# Side-chain requirements of a nanobody against a cyanobacterial DUF433 protein

The surface that the nanobody covers on its target, a DUF433 domain-containing protein from Cyanophyceae, is largely helical. It combines a patch of aromatic and aliphatic side chains with a pair of aspartates and a stretch near the end of the sequence, which may represent one domain of the protein.

Target sequence: MTTVPNERTAIIRTERGLTIAGTRITIYDIMDYVTAQYPPKFIRGLFDLTEAQINAALAYIEANRADVEAEYQMVLKEAEELRL

Starting nanobody: QVQLVESGGGSVQAGGSLRLSCAASGSTFSIDVVGWFRQAPGKEREGVAALKVRDGKAYYADSVKGRFTVSLDNAKNTVYLQMNSLKPEDTALYYCAAFVVYYYGGYRVRPHNYWGQGTQVTVSA

A model of the two together, with the target as the first chain:
């Protein structure tokens, strides 16, 4: 049975992976800046996100860090293979 | 493939000013964001300011807002950090970083963050 995302769910899974609902911005896009130690305020501005959106993304990362990190590394590896 | 060289650090007394430079070379056309970071001894590195190259929007940490200004000279591929009204708390090793994003077949490829070696800023009481 395919689970339909709740309209209040801030982070959903799409064909691009974990995604901020209502945008094309993925958690992996956010991870790029988190790992570069950018403050949340900067990341919010860089992606034109609302305060609620960036806070939800960061909370999701914190709550699911191991799984998010694993997916992030897979995304990085796949992107590098496409570049080669 | 991007090299960054910071300069302009030094020692000043509280209330003074310094201008840091971050000169970029190599494959600079793909730079999306230039950030300034600092790290004081025994503390974690923190973001101070950032500039989105394409639209010129700048972002600042609350601790430096109103005192620091980031700007870009496209002709020289150089980003500046003007630091005014310096305080002893601003003492740190300052780094610039260039966030490069590549597109391949219309897809965003893993961005790469290039770091400079840092330039020391020391502010005396």
């Amino acid at each position: 049975m395919t689970t339909v995302p709740n309209e209040r769910t801030a982070i959903i899974r799409t064909e691009r992976g974990l995604t901020i609902a209502g945008t094309r911005i993925t958690i992996y896009d956010i991870m790029d800046y988190v790992t570069a130690q950018y403050p949340p305020k900067f990341i919010r501005g860089l992606f034109d996100l609302t305060e609620a959106q960036i806070n939800a993304a960061l909370a999701y990362i914190e709550a699911n860090r191991a799984d998010v990190e694993a997916e992030y590394q897979m995304v990085l590896k796949e992107a590098e293979e496409l570049r080669l | 493939q991007v090299q960054l060289v910071e300069s302009g650090g030094g020692s000043v007394q509280a209330g003074g000013s310094l201008r840091l430079s971050c000169a970029a070379s190599g494959s600079t056309f793909s730079i999306d964001v230039v950030g300034w970071f600092r790290q004081a001894p025994g503390k974690e590195r923190e973001g101070v300011a950032a500039l989105k190259v394409r639209d010129g929007k700048a972002y600042y940490a609350d601790s430096v807002k109103g005192r620091f200004t980031v700007s870009l000279d496209n002709a020289k591929n150089t980003v500046y950090l003007q630091m005014n009204s310096l305080k002893p708390e601003d003492t740190a090793l300052y780094y610039c970083a260039a966030f490069v994003v590549y597109y391949y077949g219309g897809y965003r490829v893993r961005p790469h963050n290039y770091w400079g070696q840092g330039t020391q800023v020391t502010v005396s009481a």

Numbering runs sequentially along each chain rather than following an antibody scheme. All structures and outcomes are computed, with effects judged by comparing predicted interfaces, and none is measured. Each trial mutates the working design, the best nanobody so far, and is compared with it.

## Gly35Leu and Ala50Asn

The first trial changes Gly35 in CDR1, which grazes target Tyr38, to leucine, and Ala50 in CDR2, which rests against target Phe42, to asparagine. The variant ranks much worse and is discarded. No reliable pose emerges, possibly because larger side chains leave too little room for the two target rings.

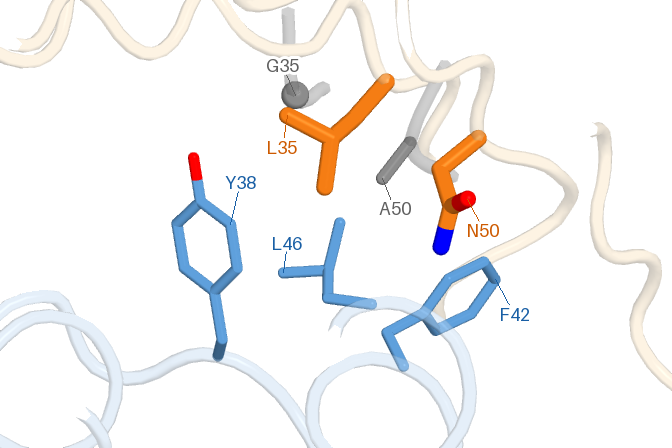
Gly35Leu and Ala50Asn beside target Tyr38, Phe42 and Leu46, with old side chains in gray, new ones in orange and target residues in blue. These views use one predicted model apiece and draw its polar contacts as dashes; the description keeps to bonds found in a majority of the models.

## Ala50Gly and Tyr104Trp

Ala50Gly removes the methyl group touching target Phe42, while Tyr104Trp enlarges a CDR3 ring lying against target Leu82 and Arg83. The pair is predicted to diminish binding, so the starting design stays. With the placement uncertain, a lost methyl contact and an ill-fitting indole are both plausible causes.

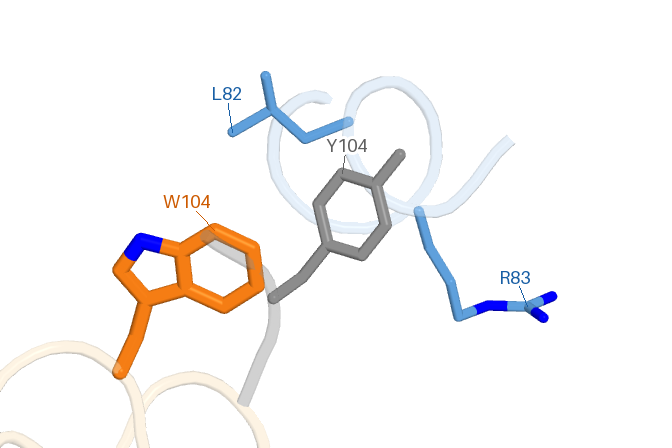
Tyr104Trp, laid onto the earlier pose, with target Leu82 and Arg83.

## Phe99Gln, Tyr107Arg and Arg110Gly

Three CDR3 residues change: Phe99, which contacts target Asp32 and Tyr33, becomes glutamine; Tyr107, without a lasting contact, becomes arginine; and Arg110, against target Leu76, becomes glycine. This variant is predicted to bind more tightly and becomes the working design.

Gln99 lies against target Tyr33 and Tyr38 and hydrogen-bonds to the latter, Gly110 only brushes target Asp32, and Arg107 finds no stable partner. Target Tyr38 also gains a hydrogen bond from the Gly35 backbone and a contact with Ala50. Shedding bulk may let the nanobody settle around this tyrosine, although no single mutation can be credited.

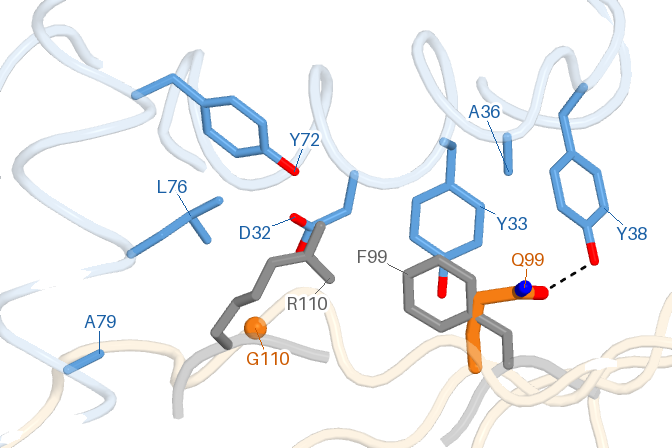
Phe99Gln and Arg110Gly near target Asp32, Tyr33, Tyr38 and Leu76.

## Val101Glu and Pro111Ser

In CDR3, Val101, which has no persistent contact, becomes glutamate, and Pro111, which leans on target Asp32, becomes serine. Together they are predicted to boost binding greatly, and both are carried forward.

Glu101 hydrogen-bonds to target Tyr33, and Ser111 to target Asp32. Gln99 exchanges its bond to Tyr38 for one to the Asp32 backbone. The gain probably reflects this polar network, since a hydroxyl can satisfy a carboxylate as proline cannot. It comes despite Val109 leaving target Ala79 and Arg107 approaching the similarly charged target Arg16.

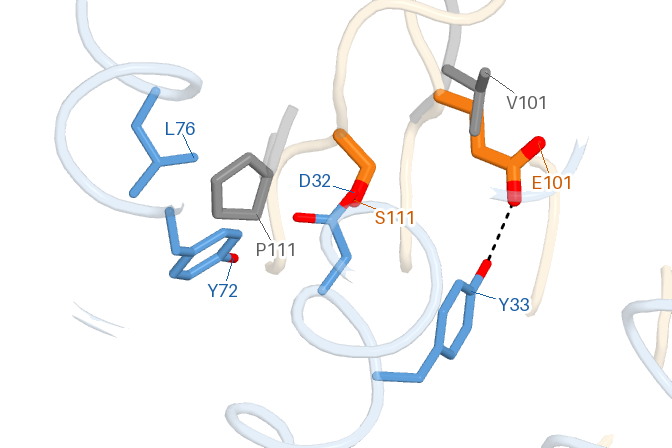
Val101Glu and Pro111Ser with target Asp32 and Tyr33.

## Val33Tyr, Lys52Tyr and Val109Met

Binder Val33 in CDR1 nestles among target Tyr33, Tyr38 and Leu46, and Lys52 in CDR2 touches Leu46 and hydrogen-bonds to its backbone. Both become tyrosine, while Val109, against target Leu82, becomes methionine. By the model, the result is far less likely to bind, and it is set aside. It cannot be placed with confidence; two added rings may overcrowd an already occupied patch.

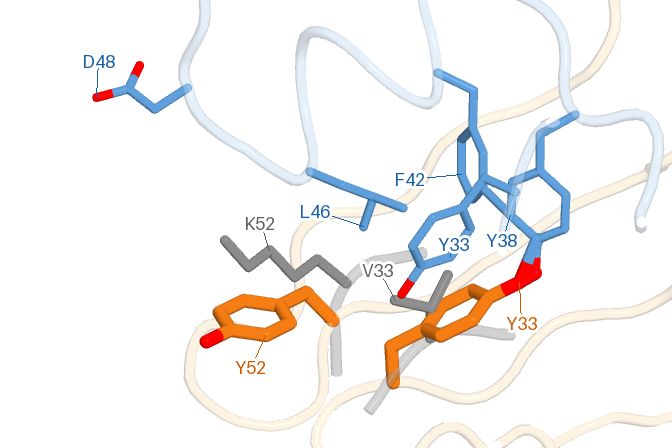
Val33Tyr and Lys52Tyr beside target Tyr33, Tyr38 and Leu46.

## Glu101Val and Arg107Glu

Glu101Val removes the group that hydrogen-bonds to target Tyr33, and Arg107Glu reverses the charge next to target Arg16. The combination is predicted to be harmless but no improvement, and the working design is unchanged.

Val101 scarcely reaches Tyr33, whereas Glu107 forms salt bridges with target Arg16 and Arg24. Arg108 adds a backbone hydrogen bond to Arg16 and a contact with target Phe47. A loss and a gain may cancel, or neither position may matter much.

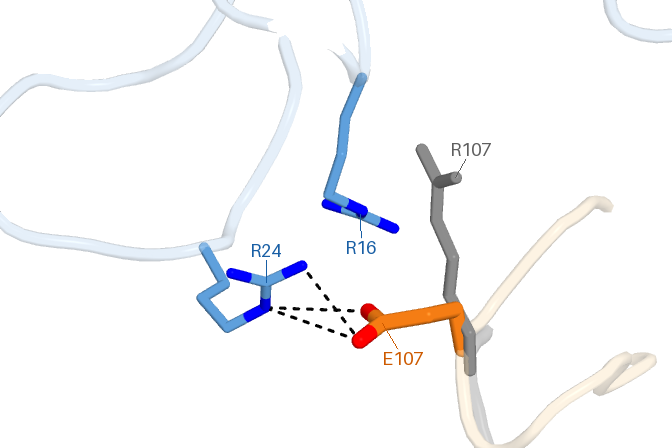
Arg107Glu with target Arg16 and Arg24.

## Arg107Ser and Arg108Phe

Serine replaces Arg107, beside target Arg16, and phenylalanine replaces Arg108, which forms salt bridges with target Asp29 and Asp32. The variant is predicted to bind much more weakly and is dropped.

Ser107 holds no steady contact and Phe108 only skims Arg16. The pose shifts, breaking the bonds from Gly35 to target Tyr38 and from Lys52 to target Leu46. Since position 107 has already accepted a charge reversal, the lost salt bridges of Arg108 are the likelier cause.

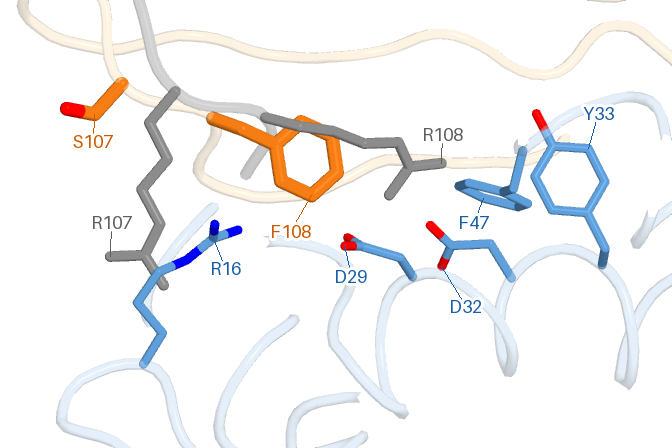
Arg107Ser and Arg108Phe near target Arg16, Asp29 and Asp32.

## Gly35Met and Tyr59Asp

Gly35, bonded through its backbone to target Tyr38, becomes methionine. Tyr59 in CDR2, which covers target Phe42, Gly45 and Leu46 and hydrogen-bonds to the Gly45 backbone, becomes aspartate. These mutations are predicted to be very harmful and are not kept.

Met35 touches Tyr38 without the hydrogen bond, and Asp59 retains only Phe42. A new salt bridge from binder Lys57 to target Asp48 does not compensate, perhaps because a short carboxylate covers a nonpolar surface so poorly.

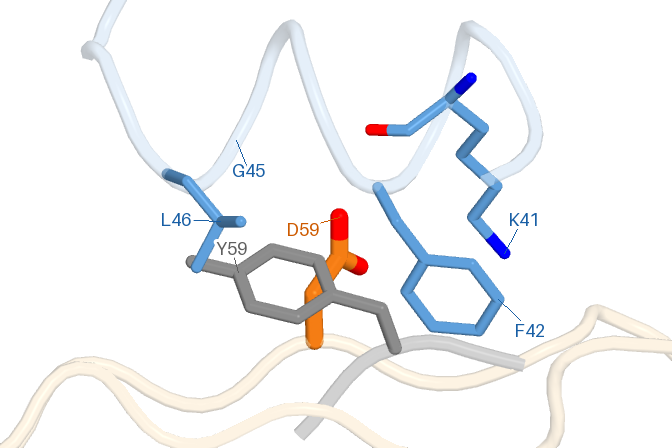
Tyr59Asp with target Phe42, Gly45 and Leu46.

## Tyr59His, Tyr104Asp and Ser111Asn

Histidine replaces Tyr59 over target Phe42, Gly45 and Leu46, aspartate replaces Tyr104 against target Leu82, and asparagine replaces Ser111, the hydrogen-bond partner of target Asp32. The variant ranks far below the working design, which stands.

His59 keeps Gly45 and Leu46 but loses Phe42 and the hydrogen bond, while Asp104 and Asn111 hardly meet their partners. Lys52 and Glu101 also lose their hydrogen bonds. The damage appears to be spread across the interface.

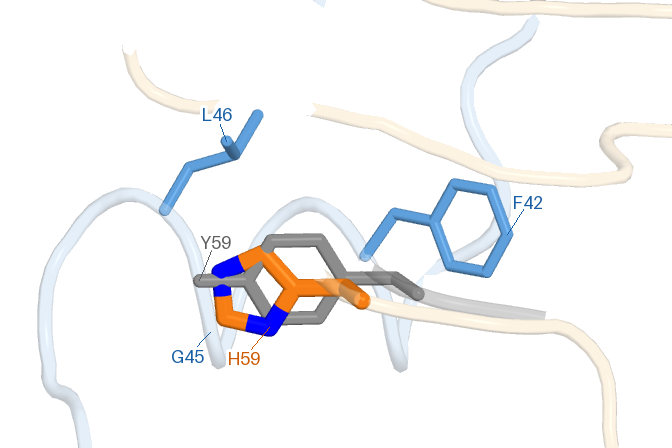
Tyr59His with target Phe42, Gly45 and Leu46.

## Arg108Lys, Gly110Arg and Ser111Asn

All three residues face target Asp32: Arg108, which also pairs with target Asp29, becomes lysine; Gly110, in faint contact, returns to arginine; and the hydrogen-bonded Ser111 becomes asparagine. Binding is predicted to be weaker, and the variant is rejected.

Lys108 pairs only with Asp29, but Arg110 bridges both aspartates and touches target Val75, Leu76 and Ala79, and Asn111 bonds to Asp32. These added contacts do not explain the decline, though Glu101 loses its bond to target Tyr33 and binder Phe37 leaves target Gln37.

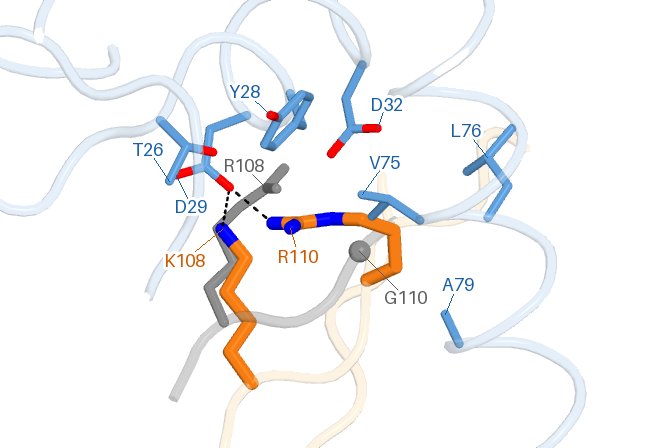
Arg108Lys and Gly110Arg near target Asp29, Asp32, Val75, Leu76 and Ala79.

## Val33Thr and Gly35Asn

In CDR1, threonine replaces Val33 among target Tyr33, Tyr38 and Leu46, and asparagine replaces Gly35 at its backbone bond to Tyr38. The pair is predicted to diminish binding sharply and is abandoned. No dependable pose is found. Threonine preserves the shape of valine, so either its polarity or the added bulk at position 35 may be responsible.

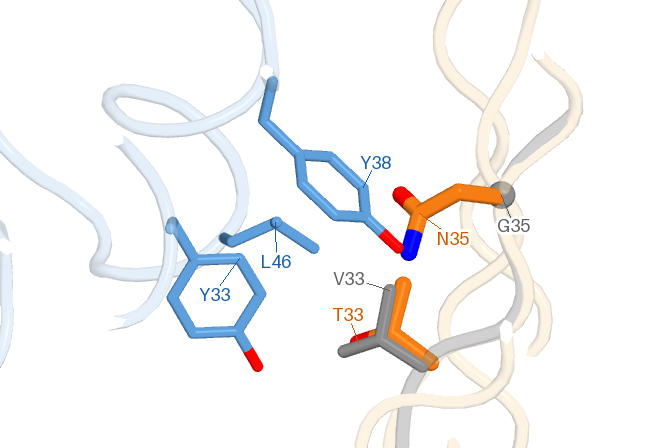
Val33Thr and Gly35Asn, laid onto the earlier pose, with target Tyr33, Tyr38 and Leu46.

## Tyr59Arg, Tyr102Glu and Tyr104Gly

Three binder tyrosines change: Tyr59, over target Phe42, Gly45 and Leu46, to arginine; Tyr102, against target Arg83, to glutamate; and Tyr104, against target Leu82, to glycine. The model finds this variant much less likely to bind, and it goes no further. Its position is unresolved, and removing three rings presumably costs more than any charge pairing with Arg83 could repay.

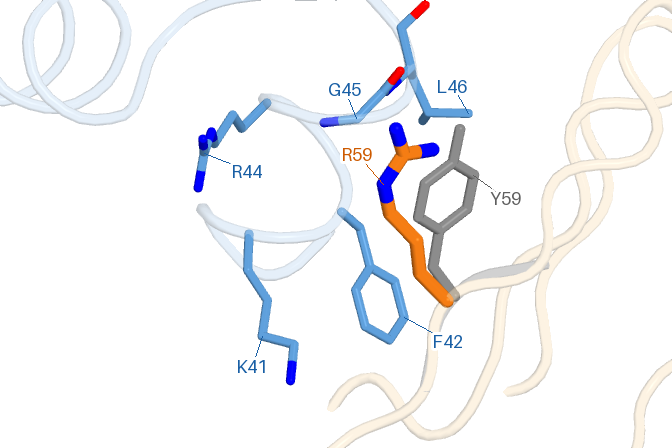
Tyr59Arg, laid onto the earlier pose, with target Phe42, Gly45 and Leu46.

## Gly35Leu and Val109Glu

Leucine now replaces Gly35, bonded to target Tyr38, and glutamate replaces Val109, which touches target Leu82. The variant ranks much worse, leaving the working design in place. Without a trustworthy pose, crowding at Tyr38 cannot be distinguished from the cost of a charge beside leucine.

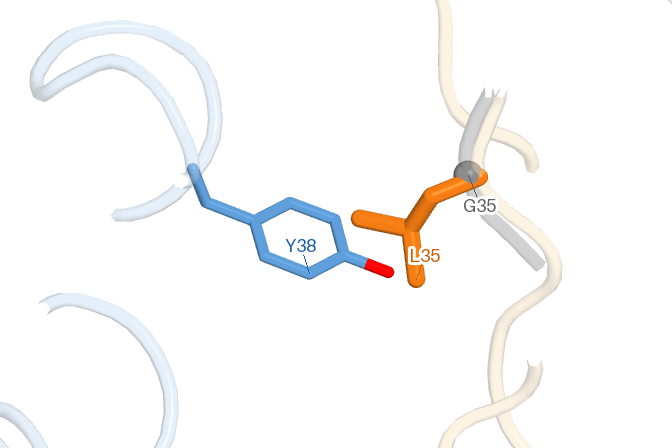
Gly35Leu, laid onto the earlier pose, with target Tyr38.

## Gly35Asp and Tyr102Phe

Gly35Asp adds a carboxylate next to target Tyr38, and Tyr102Phe removes the hydroxyl from the ring against target Arg83. The change is predicted to be severely harmful and is discarded. No convincing complex forms in the model. The phenylalanine is conservative, so suspicion falls mainly on position 35.

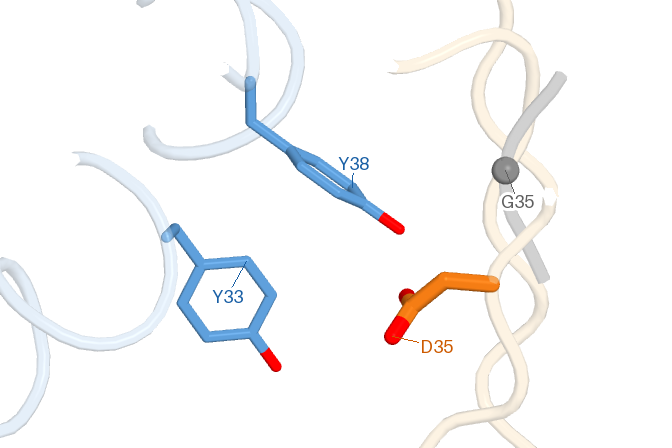
Gly35Asp with target Tyr33 and Tyr38.

## Gly35Ala, Ala50Tyr and Tyr104Glu

Gly35, at target Tyr38, becomes alanine; Ala50, against target Tyr38 and Phe42, becomes tyrosine; and Tyr104, against target Leu82, becomes glutamate. This nanobody is predicted to bind far more weakly and is not adopted.

Ala35 touches Tyr38 without the hydrogen bond, Tyr50 additionally reaches target Pro39, and Glu104 has no lasting contact. Lys52 and Tyr59 lose their bonds to the target backbone, suggesting that the added bulk props the surfaces apart.

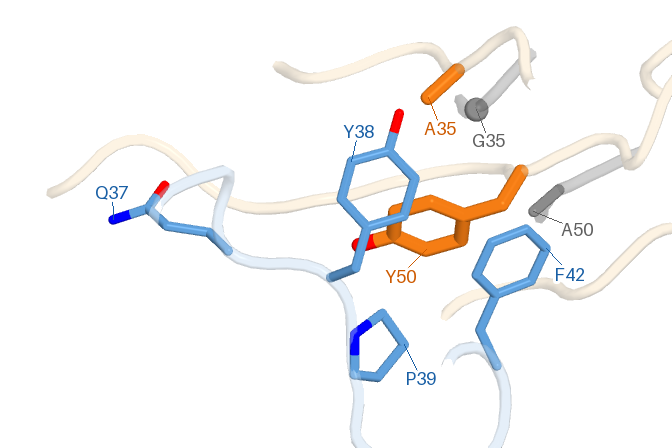
Gly35Ala and Ala50Tyr near target Tyr38, Pro39 and Phe42.

## Gln99Phe and Gly110Arg

Two starting residues return: phenylalanine for Gln99, which touches target Tyr33 and bonds to the target Asp32 backbone, and arginine for Gly110, which grazes Asp32. The reversion ranks far worse and is dropped. The pose becomes uncertain, which supports the inference that one or both positions, rather than Arg107, produced the earlier gain.

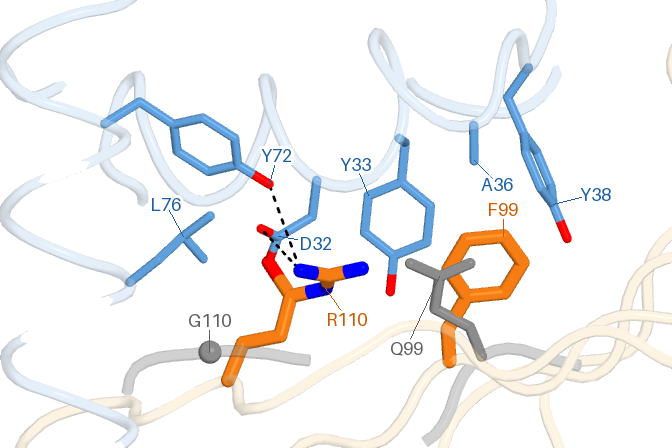
Gln99Phe and Gly110Arg near target Asp32, Tyr33, Tyr38 and Leu76.

## Ala50Gly, Lys52Arg and Arg108Lys

Glycine replaces Ala50 against target Tyr38 and Phe42, arginine replaces Lys52 at target Leu46, and lysine replaces Arg108 at target Asp29 and Asp32. The trio is predicted to diminish binding greatly and is rejected. No firm placement results, although every charge is preserved, so side-chain shape probably matters at one or more of these sites.

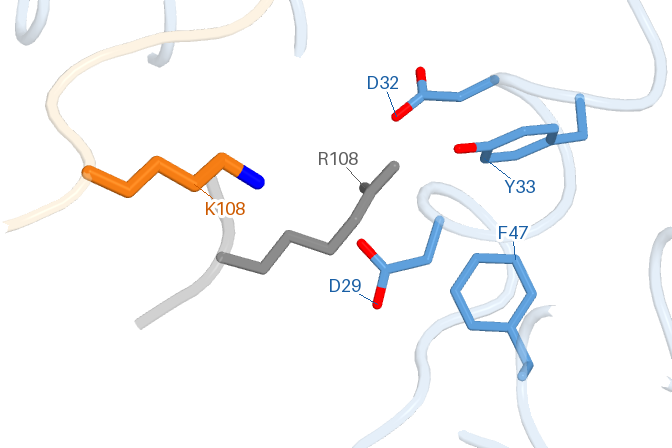
Arg108Lys, laid onto the earlier pose, with target Asp29 and Asp32.

## Arg108Tyr and Ser111Tyr

Tyrosines replace Arg108, paired with target Asp29 and Asp32, and Ser111, bonded to Asp32. By the model, the variant is far less likely to bind, and it is not retained. It has no reliable pose, plausibly because two bulky neutral rings crowd the aspartates without balancing their charge.

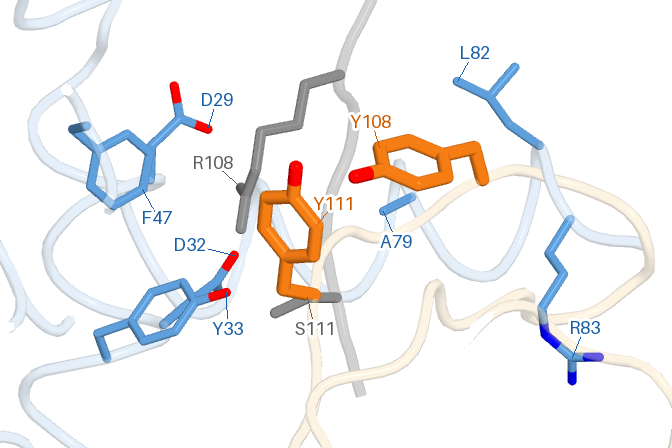
Arg108Tyr and Ser111Tyr, laid onto the earlier pose, with target Asp29 and Asp32.

## What the target asks of a binder

The best design overall carries Phe99Gln, Val101Glu, Tyr107Arg, Arg110Gly and Pro111Ser, all in CDR3. It ranks far better than the start, and its interface is predicted with confidence.

Final nanobody: QVQLVESGGGSVQAGGSLRLSCAASGSTFSIDVVGWFRQAPGKEREGVAALKVRDGKAYYADSVKGRFTVSLDNAKNTVYLQMNSLKPEDTALYYCAAQVEYYYGGRRVGSHNYWGQGTQVTVSA

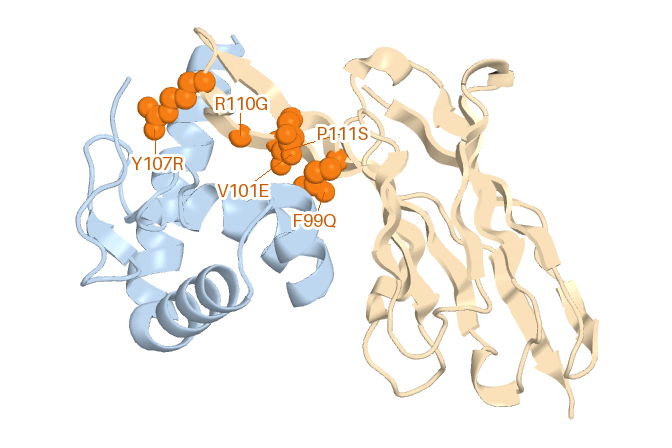
The final complex, with the target in pale blue, the binder in pale orange and side chains that differ from the start as orange spheres.

Because mutations always came in groups, the preferences of individual positions remain inferences. Against target Tyr33, Tyr38, Phe42 and Leu46, the predictions favor a close fit from small binder residues: nonpolar Val33 and Ala50, and Gly35, where every replacement accompanied a large predicted loss. Lys52 and the broad ring of Tyr59 border this patch and bond to the target backbone. In the framework, Phe37, Tyr60, Asp62 and Trp115 add contacts whose importance is untested.

Around target Asp29, Asp32 and Tyr33, the predictions favor arginine at binder position 108, supported by polar Gln99 and Ser111 and a compact Gly110. Glu101 adds a hydrogen bond that may be dispensable, and position 107 appears tolerant of either charge. Tyr102, Tyr104 and Val109 supply aromatic and aliphatic cover for target Leu82 and Arg83.

The predictions argue against any side chain at position 35, extra bulk or polarity at 33 and 50, smaller or charged substitutes for the contacting tyrosines, and replacement of Arg108, even by lysine.